# Variants of a minibinder against a Gordonia peptidase C30 domain-containing protein

The target was a peptidase C30 domain-containing protein from Gordonia, possibly just one domain of it.

Target sequence: MPGPKTITRLAAAAIALTSAAGLGAAATSEANAVTREYPLSHCIGLSPNVVDVPFLARRTIVSTYAGNAYIATDFTSYFPGGYQSSARLDWHNLATGKRGSKVSNVRVNPPYQGVHYFVIPVSQIGRGRVNVTFGAVNRNALWSIPSTSCSGSVVIP

Starting binder sequence: QKLTPVQLIEKMIEYMPRMEELAKEAGIDEDKADELIQQFLNKKLGEADDSDDGDIDLDDDEFLAFVKKNQ

Modelled complex:
Amino acid sequence: MPGPKTITRLAAAAIALTSAAGLGAAATSEANAVTREYPLSHCIGLSPNVVDVPFLARRTIVSTYAGNAYIATDFTSYFPGGYQSSARLDWHNLATGKRGSKVSNVRVNPPYQGVHYFVIPVSQIGRGRVNVTFGAVNRNALWSIPSTSCSGSVVIP
Amino acid sequence: QKLTPVQLIEKMIEYMPRMEELAKEAGIDEDKADELIQQFLNKKLGEADDSDDGDIDLDDDEFLAFVKKNQ
């Protein structure tokens, strides 16, 4: 029966393997995580819950694991009441010419940050340099507020 | 003293295939499973922000209990 330490061991091992895999992308064939952070042109928006701090996403974190590209866009939000965030990631692989999109839906709760995850098979997004465009629509029971659209360039190892 | 956000996200990403497997075995359709997984991970991210070491505990039984409670 898996327990708390089983997950911690997996995460700790992946962190160590991620560090090692960062030195040589060829080692990723052993299903080790390769994690890198990439900047986005800022995605800025408002919280749908009265005057609040801005929704701000400034980076994406990319990891490849077991044949999938995991693209995570974290964002800051300081709102105690929470809200629903729906995001879209558009991607364009410059080497293959392929394009696609992925949607993420998350409830942003206190505390003061959230993450949108996009899981895309490497067979679809491809390896190499990929341009991404991110935007979110943040909503509560009363209204929806879109963020600005922002973009960046990532590498799928 | 706290894990960096990148370290936490690495931890969460590496657990995602297991949660996908568990949701599938529980008969949850793919779109609902994705929603539940993201809700669970964002909940755990909030718990890390409140903890002294900024770490999280990702447990199969806790995830399955979350799934049952939230559909």

Every structure here was predicted, and every effect on binding was a computational judgment of the modelled interface rather than a measurement.

## Step 1: D to F at position 59

The binder's D59 sat in a loop and only grazed target G3. Once phenylalanine was introduced, the predicted interaction persisted essentially unaltered, and the start remained the working design. The pose shifted, but F59 merely brushed target K5, apparently finding nowhere to bury its ring.

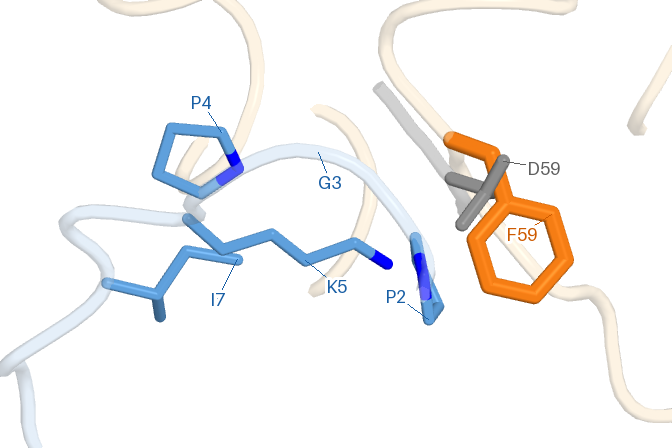
D to F at position 59 near target G3, P4 and K5, with the old side chain gray, the new one orange and target residues blue. Only one of the repeated predictions is pictured each time, with dashes for its possible hydrogen bonds; only those that persist from model to model count as bonds in the text.

## Step 2: Q to M at position 38

In the binder's second helix, Q38 hydrogen-bonded to target S104 and the backbone of Y117, and also packed against that tyrosine. For predicted binding, methionine was harmful, and it was dropped. The mutant could not be placed with confidence. Methionine has similar reach but no amide, so the loss of hydrogen bonding was a likely cause.

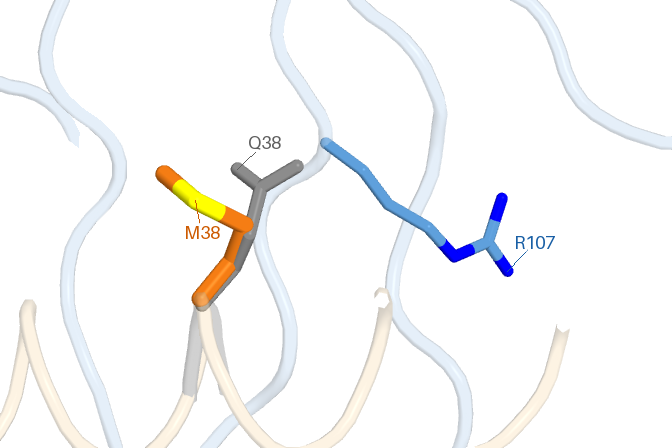
Q to M at position 38 with target R107, the old binder overlaid on the new pose.

## Step 3: P to R at position 5

P5, early in the binder's first helix, made glancing contact with target R59 and D74. It seemed that arginine left predicted affinity far higher, and this became the working design.

In a shifted pose, R5 packed against target Q113 and hydrogen-bonded to it, while binder L45 lost its packing there. The reach of a long polar side chain probably outweighed the cost of approaching the positive target R59.

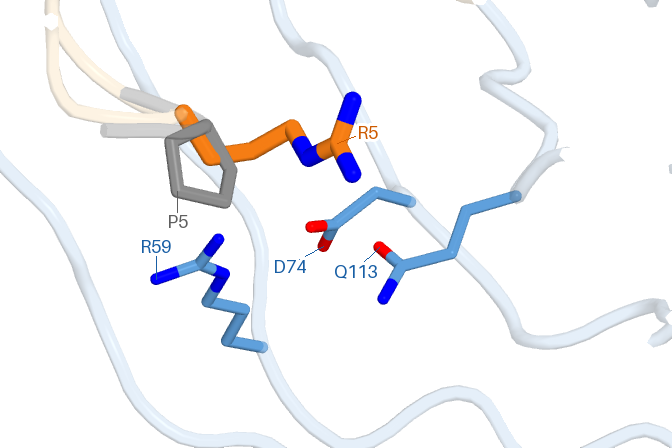
P to R at position 5, with target R59, D74 and Q113.

## Step 4: E to R at position 35

E35, in the binder's second helix, had no consistent contact with the target. With arginine swapped in, the design ended up a weaker binder in the prediction, and glutamate stayed. R35 found no steady partner either. The charge reversal may have mattered, but the contacts did not explain the result.

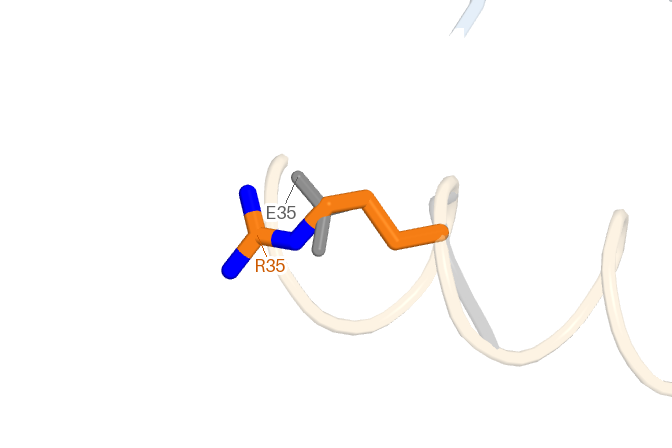
E to R at position 35, the old binder overlaid on the new pose.

## Step 5: V to A at position 6 and G to F at position 46

V6 in the binder's first helix rested against target I61, while G46 in the second skimmed target Y112. Once these mutations were made, the modelled interaction was severely undermined, and neither was kept.

A6 hardly reached target I61, whereas F46 lay against target P111 and Y112. Binder I13 lost its packing with target Y117, as did binder N42 with target V106. Lost hydrophobic contact at one site or added bulk at the other could have been responsible.

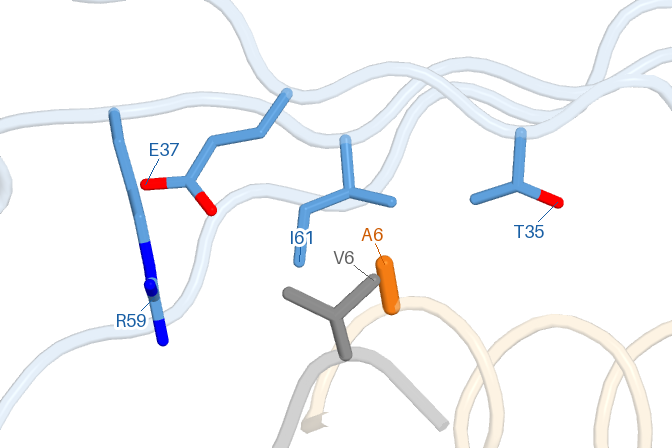
V to A at position 6, with target T35, E37, R59 and I61.

## Step 6: L to V at position 45

L45, in the binder's second helix, now touched target Q113 and V115 only lightly. Once valine was introduced, the computed interaction remained much the same, so the working design kept leucine.

V45 grazed those residues and target Y117, suggesting that a smaller aliphatic side chain served about as well. Binder R5 lost its hydrogen bond to target Q113, so that bond alone probably did not explain the arginine's benefit.

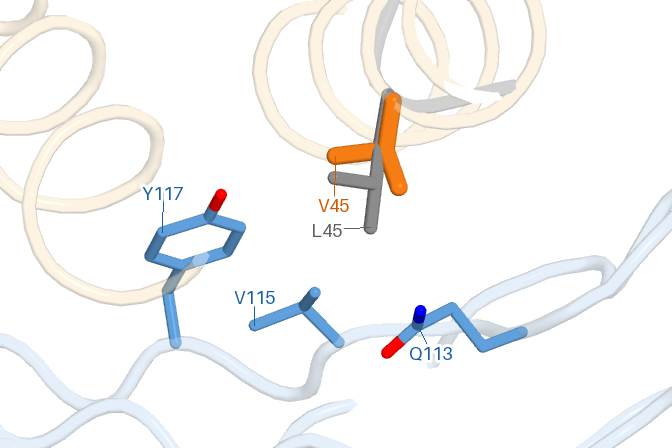
L to V at position 45 with target Q113, V115 and Y117, the old binder overlaid on the new pose.

## Step 7: V to R at position 6

This mutation again replaced the binder valine that lay against target I61. For predicted binding, it was inconsequential, and it was not carried forward.

R6 still packed against target I61, presumably through its aliphatic stem, and formed a salt bridge with target E37. Binder R5 gained contacts with target D74 and G114, and binder I13 traded target S63 for I61. However, binder E10 lost its hydrogen bond to target T35, so gains and losses may have cancelled.

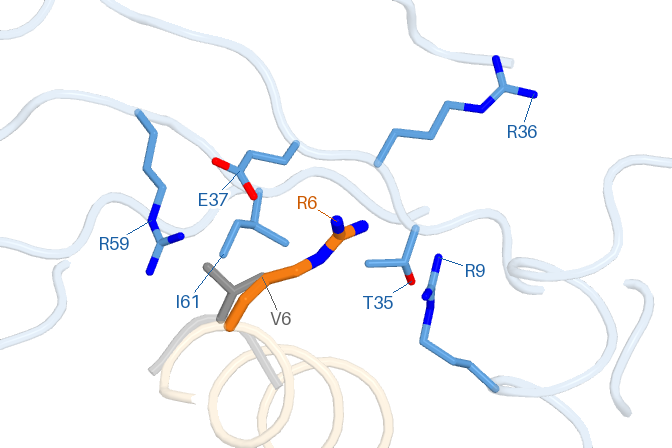
V to R at position 6 near target T35, E37 and I61, the old binder overlaid on the new pose.

## Step 8: Q to N at position 39

Q39, in the binder's second helix, just brushed target R107. Asparagine appeared to leave predicted affinity higher, and it joined the working design.

N39 packed against target R107 and hydrogen-bonded to its backbone. Shortening the side chain by a methylene probably positioned the amide better. Binder E35 also gained a hydrogen bond to target Q84, and binder R5 no longer sat close to the like charge of target R59.

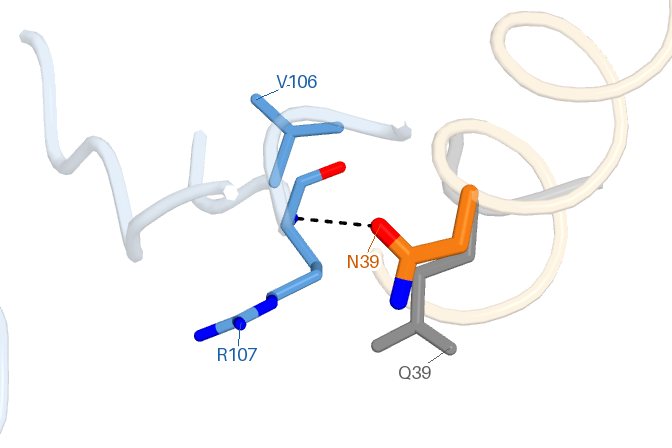
Q to N at position 39, with target V106 and R107.

## Step 9: L to N at position 41

L41, in the binder's second helix, leaned on target Y117. With asparagine swapped in, the design ended up a stronger predicted binder, and the mutation was kept.

N41 packed against the same tyrosine, so the local contacts gave no clear explanation. The benefit may have been indirect: binder I9 now reached target Y117, and binder R5 formed a salt bridge with target D74, although it again neared target R59.

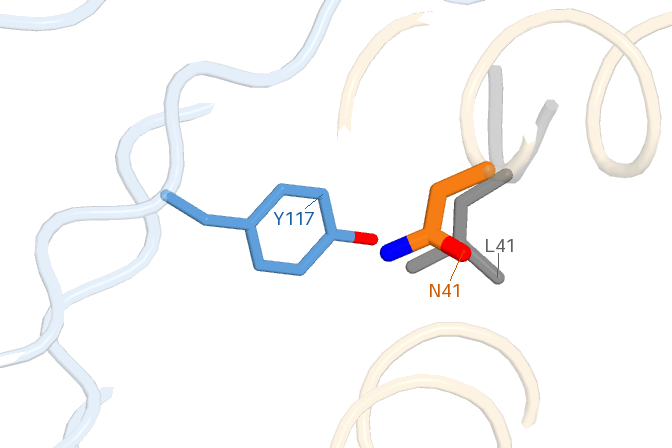
L to N at position 41, with target Y117.

## Step 10: E to P at position 14 and D to E at position 49

E14 in the binder's first helix lay against target Y65, and D49 in the second grazed target Y112. Once both mutations were made, the modelled interaction was strengthened, and both entered the working design.

P14 kept the contact with target Y65, while E49 only brushed target Q113. The pose shifted: binder N39 now packed against target Y112, and binder N42 hydrogen-bonded to the backbone of target Q113, although binder I9 and I13 lost their packing with target Y117. Proline often distorts a helix and might have helped reseat this one, but neither mutation could be credited alone.

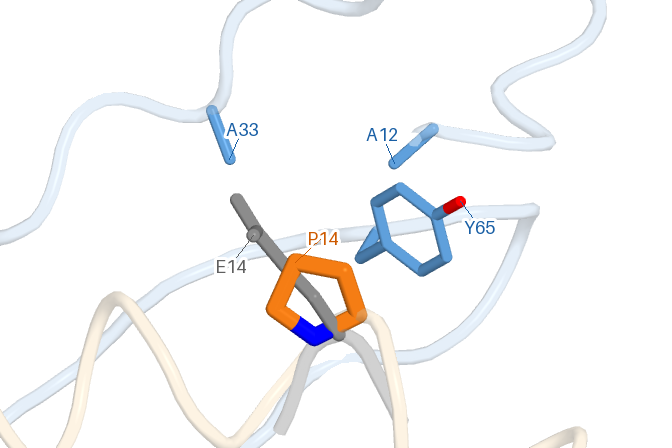
E to P at position 14, with target A12, A33 and Y65.

## Step 11: L to T at position 45 and E to R at position 47

In the binder's second helix, L45 now rested on target Q113 and E47 on target P111. Once this pair was introduced, the predicted interaction weakened sharply, and it was discarded. No reliable pose emerged. Threonine's polarity and poor helix propensity, or the charge reversal at position 47, could have been to blame.

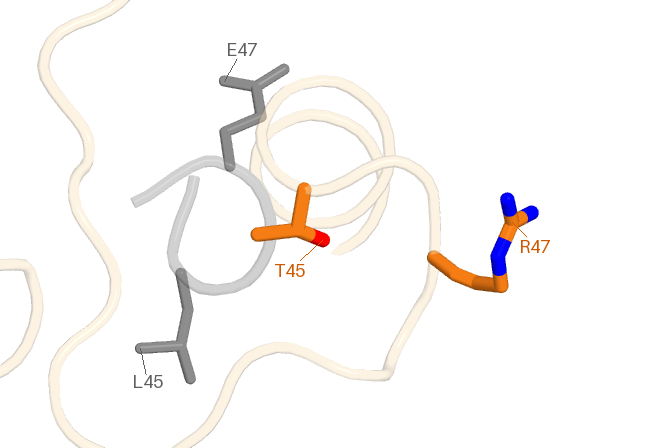
L to T at position 45 and E to R at position 47, the old binder overlaid on the new pose.

## Step 12: I to K at position 13 and N to I at position 70

I13 in the binder's first helix packed against target Y70, while the binder's own N70, in its third helix, skimmed target Y112. For predicted binding, the pair was very harmful, and it was left out. The binder's placement became uncertain. Putting a charge at a hydrophobic contact was the more obvious suspect, though the mutations were not tested separately.

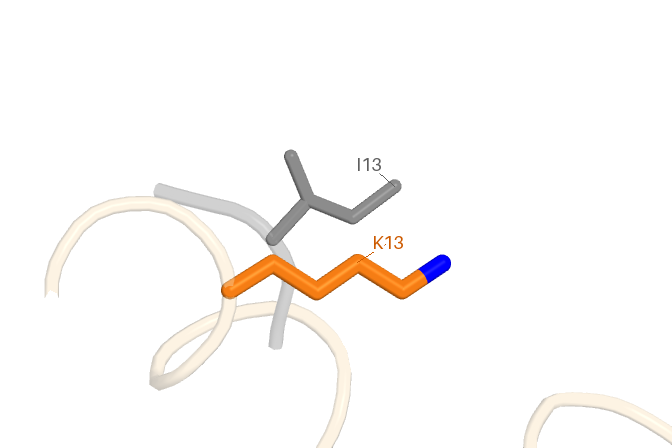
I to K at position 13, the old binder overlaid on the new pose.

## Step 13: R to N at position 5

Binder R5 lay near target R59, formed a salt bridge with target D74 and hydrogen-bonded to target Q113. It seemed that asparagine left computed affinity far lower, so arginine stayed.

N5 scarcely reached any of these residues. As the pose shifted, binder N39 came off target Y112, and binder N42 lost its hydrogen bonds to target Q113. With proline and asparagine both faring much worse, arginine's length and charge were probably what counted.

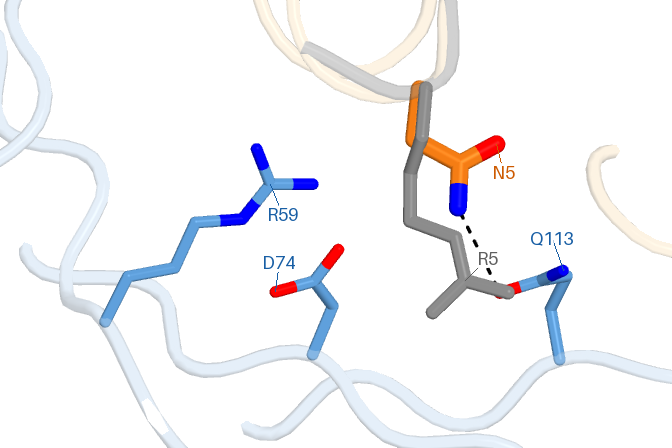
R to N at position 5 with target R59, D74 and Q113, the old binder overlaid on the new pose.

## Step 14: G to V at position 46

G46, in the binder's second helix, lightly touched target P111 and Q113. With valine swapped in, the design ended up a far weaker binder in the prediction, and glycine was retained.

There was no trustworthy pose to inspect. A branched side chain may have kept the helix from approaching this target loop, which would also fit the result for the pair containing phenylalanine in step 5.

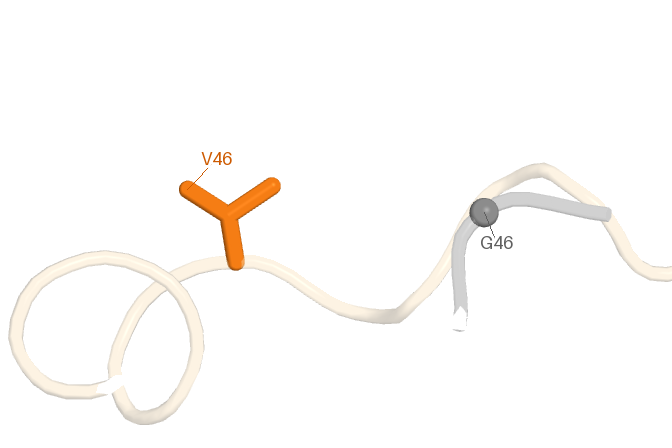
G to V at position 46, the old binder overlaid on the new pose.

## Step 15: N to E at position 42

N42, in the binder's second helix, packed against target Q113 and V115 and hydrogen-bonded to their backbones, including a main-chain bond of its own to Q113. Once the mutation was made, the predicted interaction was undermined, and the working design kept asparagine.

In a shifted pose, E42 kept the bond to target V115 and lay against target V106 and G114, but no longer bonded to target Q113. Binder N39 and K43 came off target Y112, and binder Q38 lost its bond to the backbone of target N105. Despite new contacts from binder R5 and I9, glutamate probably fitted less well because its longer, charged side chain cannot donate hydrogen bonds.

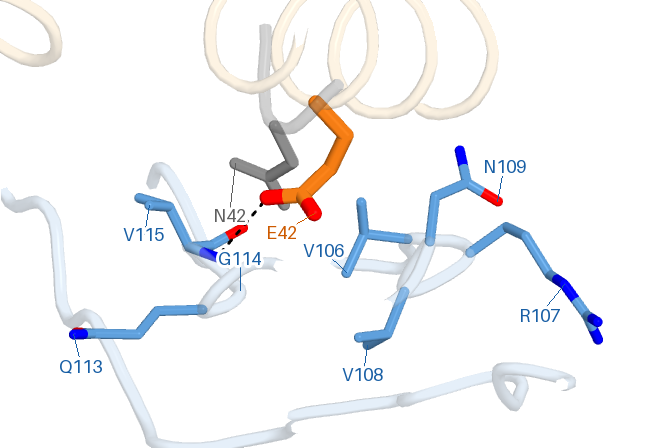
N to E at position 42, with target V106, Q113, G114 and V115.

## Step 16: L to Y at position 45

Binder L45 sat against target Q113. Once tyrosine was introduced, the modelled interaction weakened greatly, and leucine stayed.

Y45 packed against target V115 and Y117 and hydrogen-bonded to the latter, and binder R5 and I9 gained packing too. Yet binder N39 lost target Y112, and binder N42 lost its hydrogen bonds to target Q113. The large ring apparently made its contacts at the expense of the hold on this target loop.

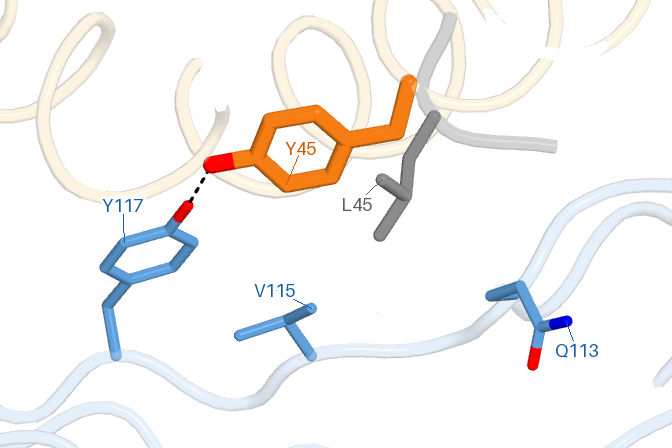
L to Y at position 45, with target Q113, V115 and Y117.

## Step 17: N to Y at position 39

Binder N39 hydrogen-bonded to the backbone of target R107 and rested on target Y112. For predicted binding, tyrosine was very harmful, and it was not adopted. No dependable pose was found. Since glutamine had also done worse than asparagine, the site probably suited a short amide.

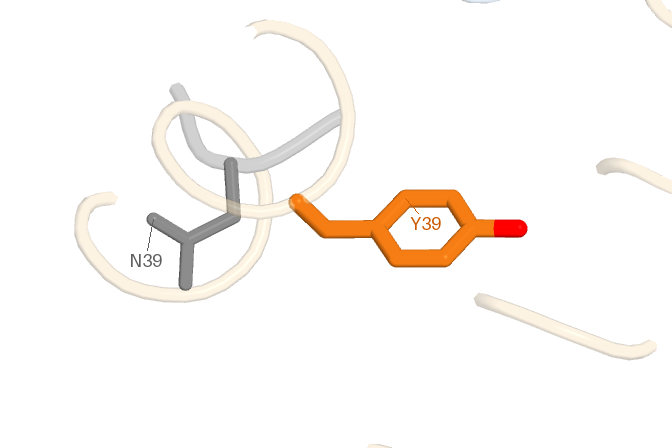
N to Y at position 39, the old binder overlaid on the new pose.

## The final design and what the target wants

The best design was the working design from step 10, predicted to bind far better than the start and modelled with a confident interface. It carried P to R at position 5, E to P at position 14, Q to N at position 39, L to N at position 41 and D to E at position 49.

Final binder sequence: QKLTRVQLIEKMIPYMPRMEELAKEAGIDEDKADELIQNFNNKKLGEAEDSDDGDIDLDDDEFLAFVKKNQ

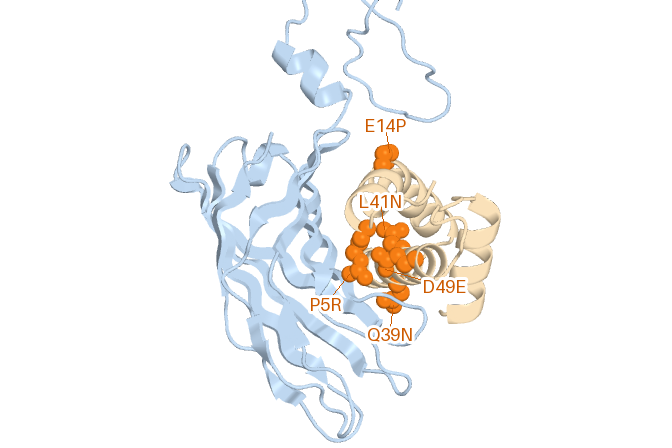
The whole final complex, with the target pale blue, the binder pale orange and side chains that differ from the start as orange spheres.

On the binder's first helix, the predictions favored a long, positive side chain at position 5, reaching target D74 and Q113. Nonpolar residues at binder positions 6, 9, 13, 14, 16 and 17 covered target I61, V115, Y70, Y65 and Y117, while binder E10 hydrogen-bonded to target T35. Position 6 also tolerated arginine, which preserved the packing.

On the second helix, they favored amides. Binder Q38, N39 and N42 hydrogen-bonded to the target's backbone, and binder N41 outranked leucine beside target Y117. Glutamate was preferred to arginine at position 35. Next to the target loop from P111 to Q113, the predictions favored a modest aliphatic residue at binder position 45 and glycine at 46.

They argued against a short, neutral residue at position 5, aromatic bulk at 39 or 45, added bulk at 46, and giving up the amide at 38 or 42. Lysine at 13, alanine at 6, threonine at 45, arginine at 47 and isoleucine at 70 fared badly too, but were tested only in pairs. Extra contacts elsewhere did not make up for a loosened hold on target Y112 and Q113.